The target is an acyl carrier protein, whose family carries growing fatty acid chains: MERAEIISQILAILEDVAEVSPEDVNENSVLMDDLDLSSMEILTIVADLEETFGLRIPEKELRNFVTIGDLVDYLAANAG
The starting design is an antibody Fv, its VH and VL each numbered sequentially from their own first residue: VH: QVQLVESGPGLVQPSQSLSITCTVSGFSLSQYAIHWVRQSPGKGLEWLGVILYVGEVEYNAAFISRLSITKDNSKSQVFFKMNSLQPNDTAVYYCDRFTANGDHEYYWGQGTLVTVSA VL: DVLMTQSPLSLPVSLGDQASISCRSSQTLSRRKGRNRLEWYLQKPGQSPKLLIYKNSNLAYGVPDRFSGSGSGTDFTLKISRVEAEDLGVYYCFQRVHRPYTFGGGTKLEIK

Computed backbone of the complex, before any changes:
Amino acid sequence: MERAEIISQILAILEDVAEVSPEDVNENSVLMDDLDLSSMEILTIVADLEETFGLRIPEKELRNFVTIGDLVDYLAANAG
Amino acid sequence: QVQLVESGPGLVQPSQSLSITCTVSGFSLSQYAIHWVRQSPGKGLEWLGVILYVGEVEYNAAFISRLSITKDNSKSQVFFKMNSLQPNDTAVYYCDRFTANGDHEYYWGQGTLVTVSA
Amino acid sequence: DVLMTQSPLSLPVSLGDQASISCRSSQTLSRRKGRNRLEWYLQKPGQSPKLLIYKNSNLAYGVPDRFSGSGSGTDFTLKISRVEAEDLGVYYCFQRVHRPYTFGGGTKLEIK
Repeated sequence: MERAEIISQILAILEDVAEVSPEDVNENSVLMDDLDLSSMEILTIVADLEETFGLRIPEKELRNFVTIGDLVDYLAANAG
Repeated sequence: QVQLVESGPGLVQPSQSLSITCTVSGFSLSQYAIHWVRQSPGKGLEWLGVILYVGEVEYNAAFISRLSITKDNSKSQVFFKMNSLQPNDTAVYYCDRFTANGDHEYYWGQGTLVTVSA
Repeated sequence: DVLMTQSPLSLPVSLGDQASISCRSSQTLSRRKGRNRLEWYLQKPGQSPKLLIYKNSNLAYGVPDRFSGSGSGTDFTLKISRVEAEDLGVYYCFQRVHRPYTFGGGTKLEIK
């Protein structure tokens, strides 16, 4: 899957779950500090990503998701 | 320093197409969305659309049938094309960079006047 | 589309006066976190608009603290505690909550 398509799906999930406007985001955006996402919102986003990409994300990986880029990199490596 | 500069044709004949190039510097188009806004005496400020950093575009529904926004990240350029211009499309056209990382430093170009002759 | 209605259309003042500009939206701008993507811009003659306030109440970079924004839901206010000559121009509110994003019609702040 192309990196741009992965990003587009992440942006759609961010808007749906957390009302984050897609134009306000890039890969350097910090999930909690820049986007004001709560831990619960991040868990919801991860669950939606698992469903969208048809994979399971181990709980130990959640601490590695600091920026949007971290989500993109993980999905690019693991979703095929 | 961040800068956006619009370059357009100045004068357009009715029913013709408008092409404007927004050239950016001081930041990467691979990291920021670019918005397009126009300002006219009759309609004031109107948001026209946005091209996201990944290249996906959202258009104002009132313009979607005749508007195309594209970009070339390597040239630091965003391309605005609008078809079927009429005299009420006379306006100053702006390209704008808004926030992306919570920085909230918004930058507008100087704008380019487009006049559609009667 | 969300209609943004500003009042007054023209606000004549003396330097040093307090000024208050109203913006009303036809739909609520409330979001889940209680934040409104309501912005205020100042446009001086011959210039492009410049951001003053973002998210309803936050001052943009370099904007003096005599400016303040407030309100919620559908009713928003920009206040200037002591008007200076550099504050003259046209003020616009702008909502980035509902697509298409829409501006108010403007309020001209001018000398009596």

The site is strongly acidic. VL lines up arginines and lysines against target residues Glu15, Glu19, Glu23, Asp24, Asp36 and Glu41. VH adds a less charged contact, with Tyr53 in CDR-H2 covering target Ile7, Val25, Asn26 and Glu27. One awkward feature is VH Glu58, which sits close to target Glu23, negative beside negative. Everything here, structures and outcomes alike, comes from computation; no effect has been tested at the bench.

What if VH loses bulk in CDR-H2? This step combines histidine 35 to phenylalanine, valine 50 to glycine and tyrosine 53 to glycine. His35 rests on target Glu23, Val50 only grazes it, and Tyr53 covers the Ile7 patch. The variant ranks far worse, so the starting design stays the current lead. The antibody settles in a different position: Phe35 meets Met40, Gly50 holds nothing steadily, and Gly53 offers a backbone hydrogen bond to Glu59. Losing the aromatic ring at 53 probably hurts, though the three mutations can't be separated.

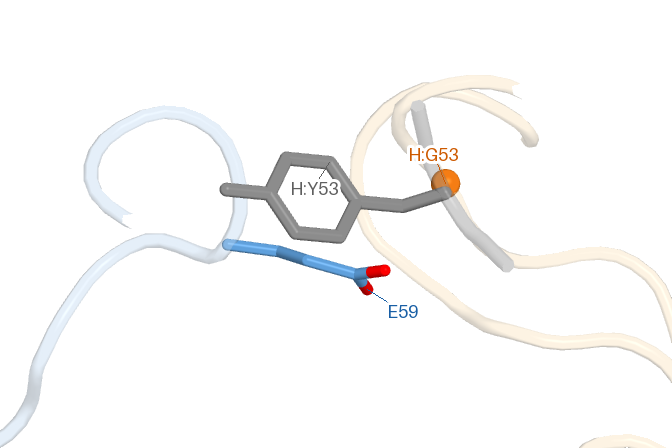
VH tyrosine 53 to glycine, with the old binder laid onto the new pose; old side chain gray, new one orange, target residue Glu59 blue. The close-ups each come from a single predicted structure, whose polar contacts are dashed; the text counts only contacts that most of the models share.

Does VH residue 53 need its hydroxyl? Here tyrosine 53 becomes phenylalanine, while threonine 99 in CDR-H3, which rests on target Asp24, becomes asparagine. This pair is predicted to strengthen binding and becomes the current lead. Phe53 keeps every earlier contact and adds Leu11, while Asn99 just brushes Glu23 and Asp24. Nearby, the Gln31 side chain gains a hydrogen bond to the backbone of Glu27. A less polar ring plausibly suits Ile7 and Leu11 better.

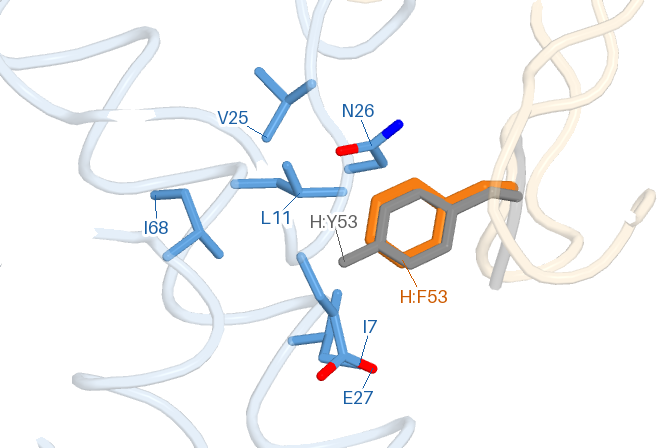
VH tyrosine 53 to phenylalanine, with target residues Ile7, Leu11, Val25, Asn26, Glu27 and Ile68.

Can the VL arginines be trimmed while VH is adjusted? The mutations are VH alanine 33 to glutamine and phenylalanine 53 to tyrosine, plus VL arginine 35 to glutamine and arginine 37 to glycine. Ala33 sits against target Glu23. Arg35 forms a salt bridge with Glu41, and Arg37 forms one with Asp24. Computed binding goes down sharply, and the current lead stays. The model can't place this variant with confidence, so there are no new contacts to read. Removing two positive charges that face acids is a likely contributor.

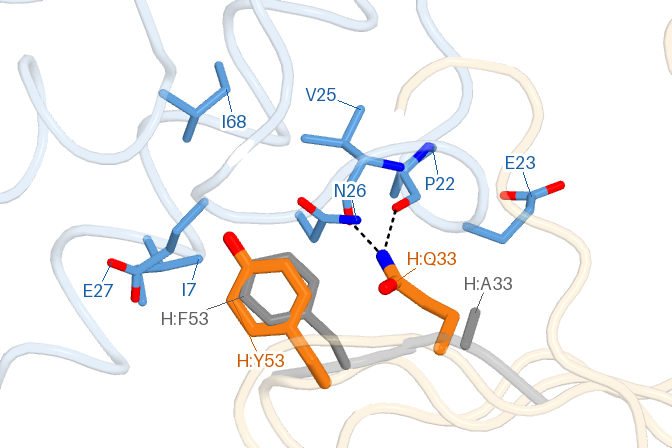
VH phenylalanine 53 to tyrosine and alanine 33 to glutamine, with target residues Ile7, Pro22, Glu23, Val25, Asn26, Glu27 and Ile68.

Could a positive charge work at VH 53 instead? Phenylalanine 53 becomes arginine, alongside VL arginine 32 to glutamine and arginine 37 to glutamate. Before the change, Arg32 pairs with target Glu19 and Arg37 with Asp24. The modelled interaction gets much weaker, and the lead is unchanged. Again no reliable placement emerges. Glutamate 37 would put a negative charge where a positive one faced Asp24, which may be part of the trouble.

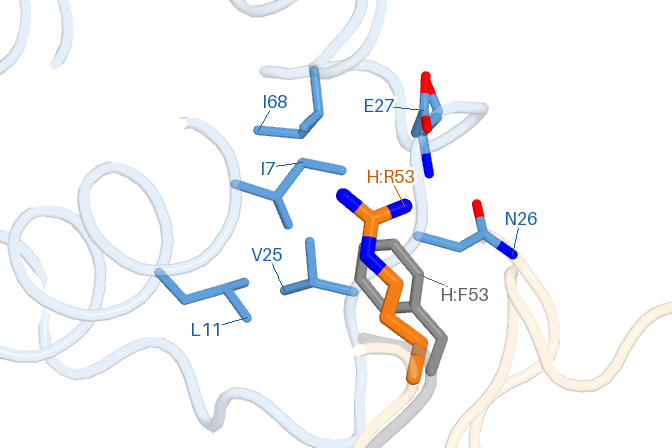
VH phenylalanine 53 to arginine, laid onto the earlier design's pose, with target residues Ile7, Leu11, Val25, Asn26, Glu27 and Ile68.

What happens when the same two VL arginines become small or neutral? Arginine 32 goes to serine and arginine 37 to glutamine, while VH asparagine 101, hydrogen-bonded to target Asn26 and Ser29, goes to glycine. This version ranks better and takes over as the current lead. Ser32 makes hydrogen bonds to Glu19 through both backbone and side chain, Gln37 makes one to Asp24, and Gly101 pairs backbone to backbone with Asp24. Polar groups evidently can still engage these acids, but the contacts don't explain why the total improves.

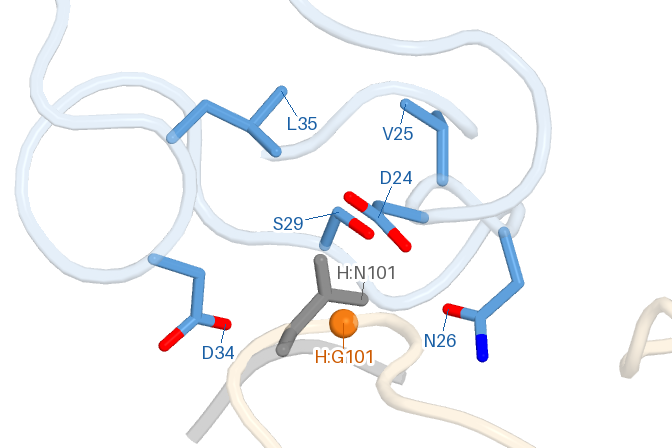
VH asparagine 101 to glycine, with target residues Asp24, Val25, Asn26, Ser29, Asp34 and Leu35.

How do three changes of size fare together? VH glutamate 56, hydrogen-bonded to target Ser8, becomes aspartate; VH alanine 100, which skims Asp24 and Asn26, becomes leucine; and VL lysine 33, resting on Glu19, becomes arginine. Binding is predicted to weaken by a large margin, leaving the lead in place. With no trustworthy placement, the contacts can't say which mutation is responsible. The shorter acid and the bulkier leucine are both possible causes.

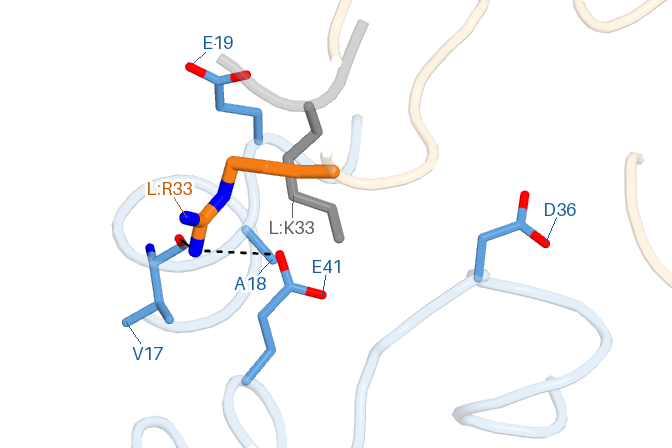
VL lysine 33 to arginine, with target residues Val17, Ala18, Glu19, Asp36 and Glu41.

Does CDR-H3 prefer its newer residues to the original ones? This step restores both: VH asparagine 99, a light touch on target Glu23 and Asp24, to threonine, and glycine 101, paired with the Asp24 backbone, to asparagine. The result is about level, so the lead is kept. Thr99 rests on Asp24, and Asn101 hydrogen-bonds to Asn26 and Ser29, but Gln31 loses its bond to the Glu27 backbone. Gains and losses seem to offset.

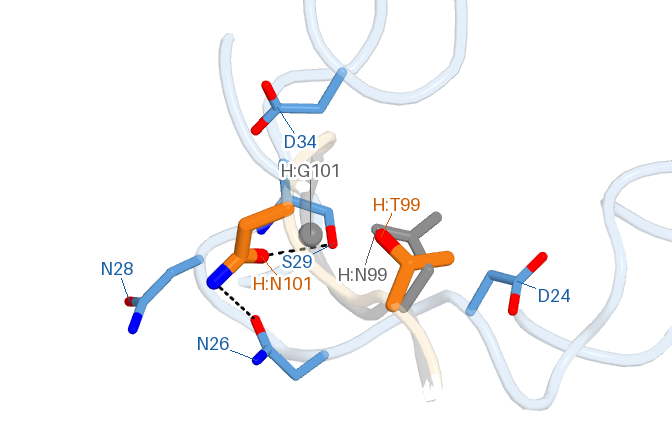
VH glycine 101 to asparagine and asparagine 99 to threonine, with target residues Asp24, Asn26, Asn28, Ser29 and Asp34.

Can VL afford less positive charge around its edge? Serine 32, bonded to target Glu19, becomes aspartate, and lysine 55, in a salt bridge with Asp36, becomes tyrosine. In VH, valine 50, a slight contact with Glu23, becomes threonine. Predicted binding hardly moves, and the lead remains. Asp32 keeps its backbone hydrogen bond to Glu19 despite the like charge, Tyr55 merely skims Asp24, and Thr50 behaves like valine. Small gains elsewhere, such as Gln37 bonding to Ser21, may compensate.

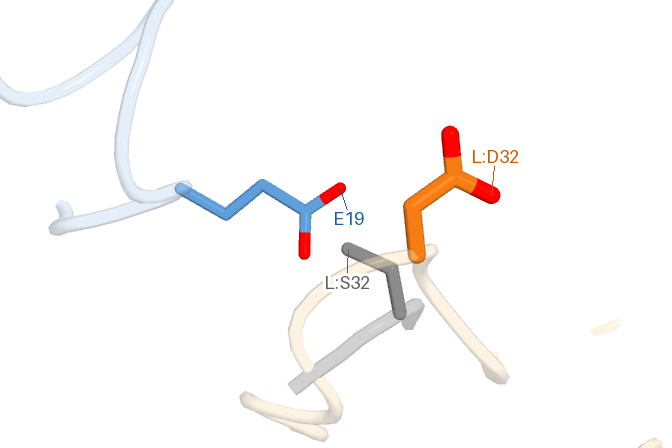
VL serine 32 to aspartate, with target residue Glu19.

What if several contacts around target Glu23 change at once? VH alanine 33 goes to lysine, and in VL arginine 31 goes to serine, arginine 96 to glutamine and tyrosine 101 to glutamine. Arg96 holds salt bridges with Glu23 and Asp24, Tyr101 both bonds to and rests on Glu23, and Arg31 lies against Glu19. The variant ranks far worse, and the lead survives. The model finds no dependable arrangement. Losing the charge of Arg96 is a reasonable suspect among four.

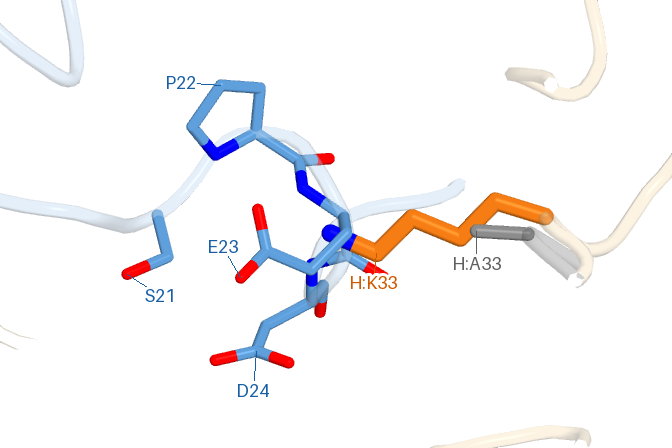
VH alanine 33 to lysine, laid onto the earlier design's pose, with target residues Ser21, Pro22, Glu23 and Asp24.

Could VH supply the positive charge instead of VL? Asparagine 99 and glycine 101 both become lysine, while VL arginine 99, in salt bridges with target Glu15 and Glu23, becomes tyrosine. Computed binding falls steeply, so the lead holds. Lys99 only grazes Asp24 and Asp34, Lys101 rests on Asn28, and Tyr99 has slight contact with Glu23. The new lysines form no salt bridges to replace the two that are lost, which probably matters.

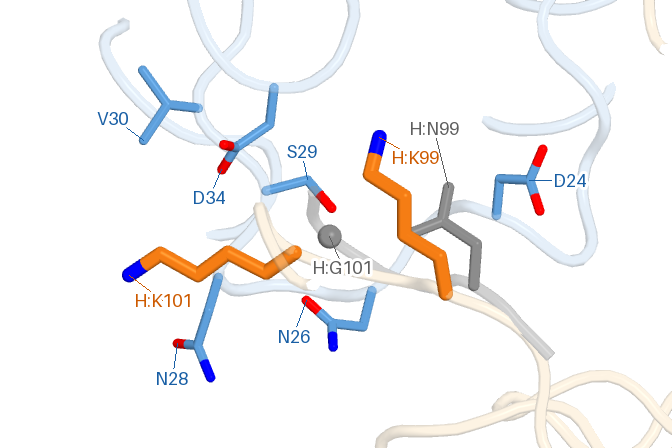
VH glycine 101 to lysine and asparagine 99 to lysine, with target residues Asp24, Asn26, Asn28, Ser29, Val30 and Asp34.

Is any positive charge enough at VL 96? Arginine 96, bridging target Glu23 and Asp24, becomes lysine, and VH valine 50, at the margin of Glu23, becomes alanine. The modelled interaction gets far weaker, and the lead stands. Lys96 keeps Asp24 but drops Glu23, and Gln37 loses its bond to Asp24, even as Ala50 and Glu58 settle against Glu23. Lysine's smaller charged group may be less able to serve two acids.

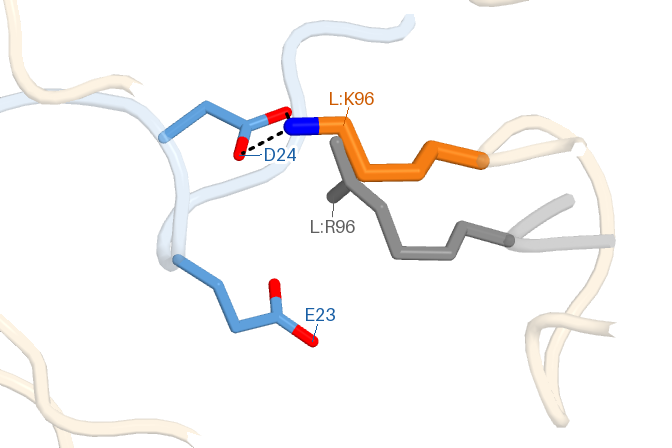
VL arginine 96 to lysine, with target residues Glu23 and Asp24.

Can an acid replace VL tyrosine 101? It becomes aspartate, giving up a side chain that bonds to and rests on target Glu23, while VH asparagine 99 becomes threonine, still near Glu23 and Asp24. This pair ranks worse, and the lead is retained. Thr99 touches its neighbors as lightly as before, but Asp101 now sits close to Glu23. Repulsion between like charges is the likely problem.

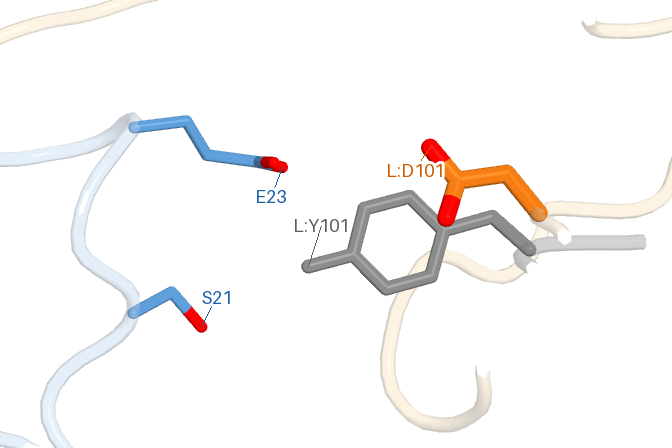
VL tyrosine 101 to aspartate, with target residues Ser21 and Glu23.

What does the hydroxyl do if it returns to VH 53? Phenylalanine 53 goes to tyrosine, alanine 100 to serine, and VL arginine 31, lying along target Glu19, to aspartate. Binding is predicted to weaken greatly, with no change of lead. Tyr53 loses Leu11 but keeps its other contacts, Ser100 makes only glancing ones, and Asp31 faces Glu19 with a matching negative charge. That clash of charges is a plausible main cause, though not an isolated one.

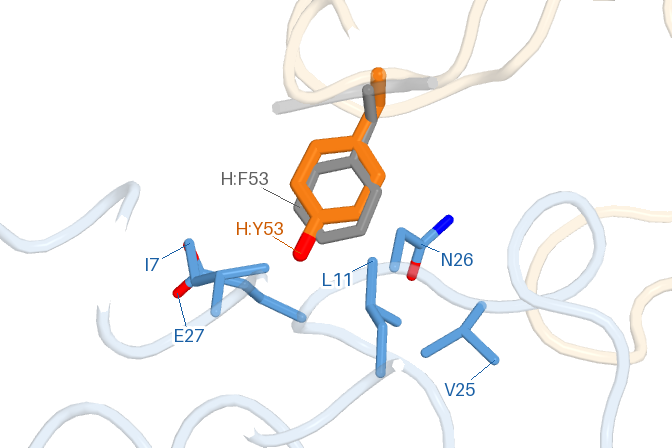
VH phenylalanine 53 to tyrosine, with target residues Ile7, Leu11, Val25, Asn26 and Glu27.

Can lysines stand in for both CDR-L3 arginines? VL arginine 96, which bridges target Glu23 and Asp24, and arginine 99, which bridges Glu15 and Glu23, each become lysine. The double mutant ranks worse than the lead, which stays. Lys96 holds only Asp24 and Lys99 only Glu23. Charge is preserved, yet each position drops from two acidic partners to one, which fits the predicted loss.

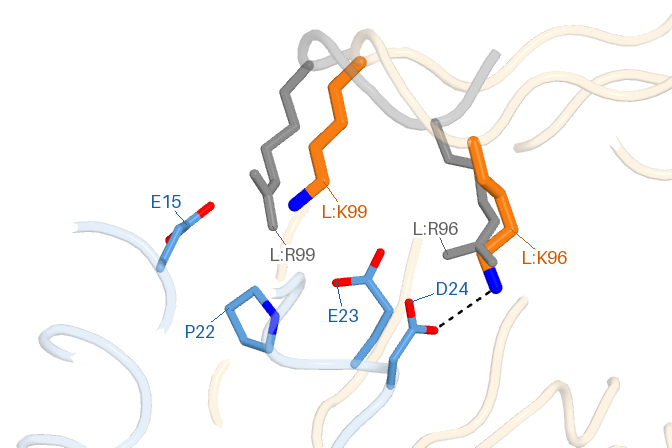
VL arginine 99 to lysine and arginine 96 to lysine, with target residues Glu15, Pro22, Glu23 and Asp24.

Does more arginine in CDR-L1 help? VL serine 32, bonded to target Glu19, and lysine 33, resting on the same residue, both become arginine. In VH, tyrosine 32, a faint contact with Asn26, becomes asparagine, and aspartate 103, which has no steady contact, becomes threonine. Computed binding goes up, and this version becomes the current lead. Arg32 reaches the backbone of Val17, while Arg33 bonds to the Asp36 backbone and forms a salt bridge with Glu41. That new charge pairing may outweigh the loss of Lys55's bridge to Asp36, but the VH changes could also contribute.

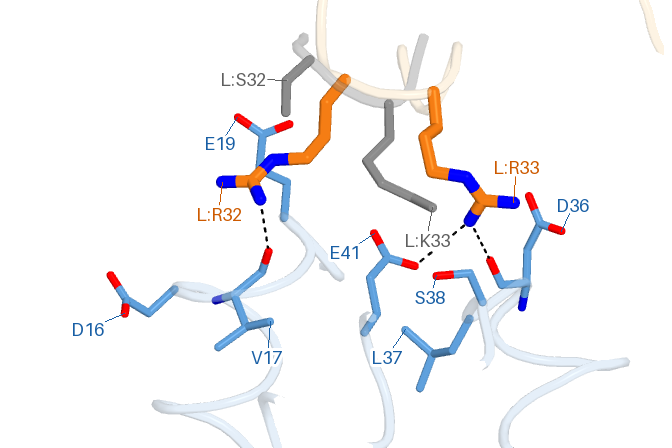
VL lysine 33 to arginine and serine 32 to arginine, with target residues Asp16, Val17, Glu19, Asp36, Leu37, Ser38 and Glu41.

That version is the best overall, and it is predicted to bind far better than the starting design: VH: QVQLVESGPGLVQPSQSLSITCTVSGFSLSQNAIHWVRQSPGKGLEWLGVILFVGEVEYNAAFISRLSITKDNSKSQVFFKMNSLQPNDTAVYYCDRFNAGGTHEYYWGQGTLVTVSA VL: DVLMTQSPLSLPVSLGDQASISCRSSQTLSRRRGRNQLEWYLQKPGQSPKLLIYKNSNLAYGVPDRFSGSGSGTDFTLKISRVEAEDLGVYYCFQRVHRPYTFGGGTKLEIK

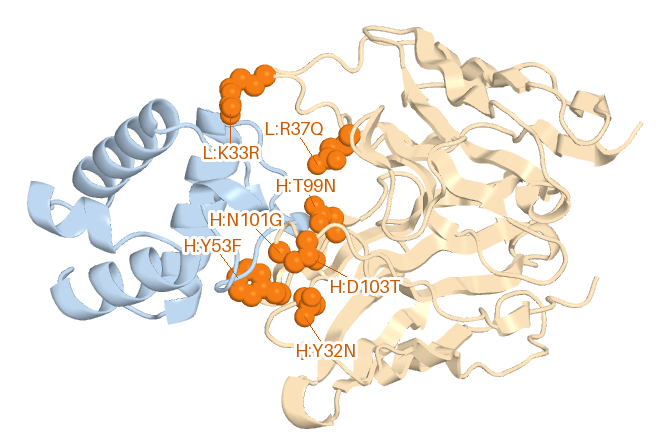
The whole final complex, with the target pale blue, the binder pale orange, and the side chains that differ from the start shown as orange spheres.

The predictions favor a binder that meets this acidic surface with well-placed arginines. VL 96 and 99 each reach two acids as arginine; lysine at both ranks worse. VL 31 and 35 also look best left as arginine, although their replacements were only tried in mixtures. VL 33 suits a positive side chain, but its arginine appears in both a losing and a winning mix. VL 37 works as glutamine, while glycine and glutamate there appear only in losing combinations. VL 32 is forgiving: serine, aspartate and arginine all occur in competitive designs.

On VH, position 53 wants a large aromatic side chain, with phenylalanine apparently preferred to tyrosine. Ala33 is best kept small, as far as mixed steps can show. Positions 99 and 101 accept small or polar residues, while lysines there coincide with a large predicted loss. VL 101 favors tyrosine, which can both bond to and rest on Glu23.

Above all, avoid placing new acids against the target's own, especially at VL 31 and 101, and don't assume that a positive charge helps wherever it lands.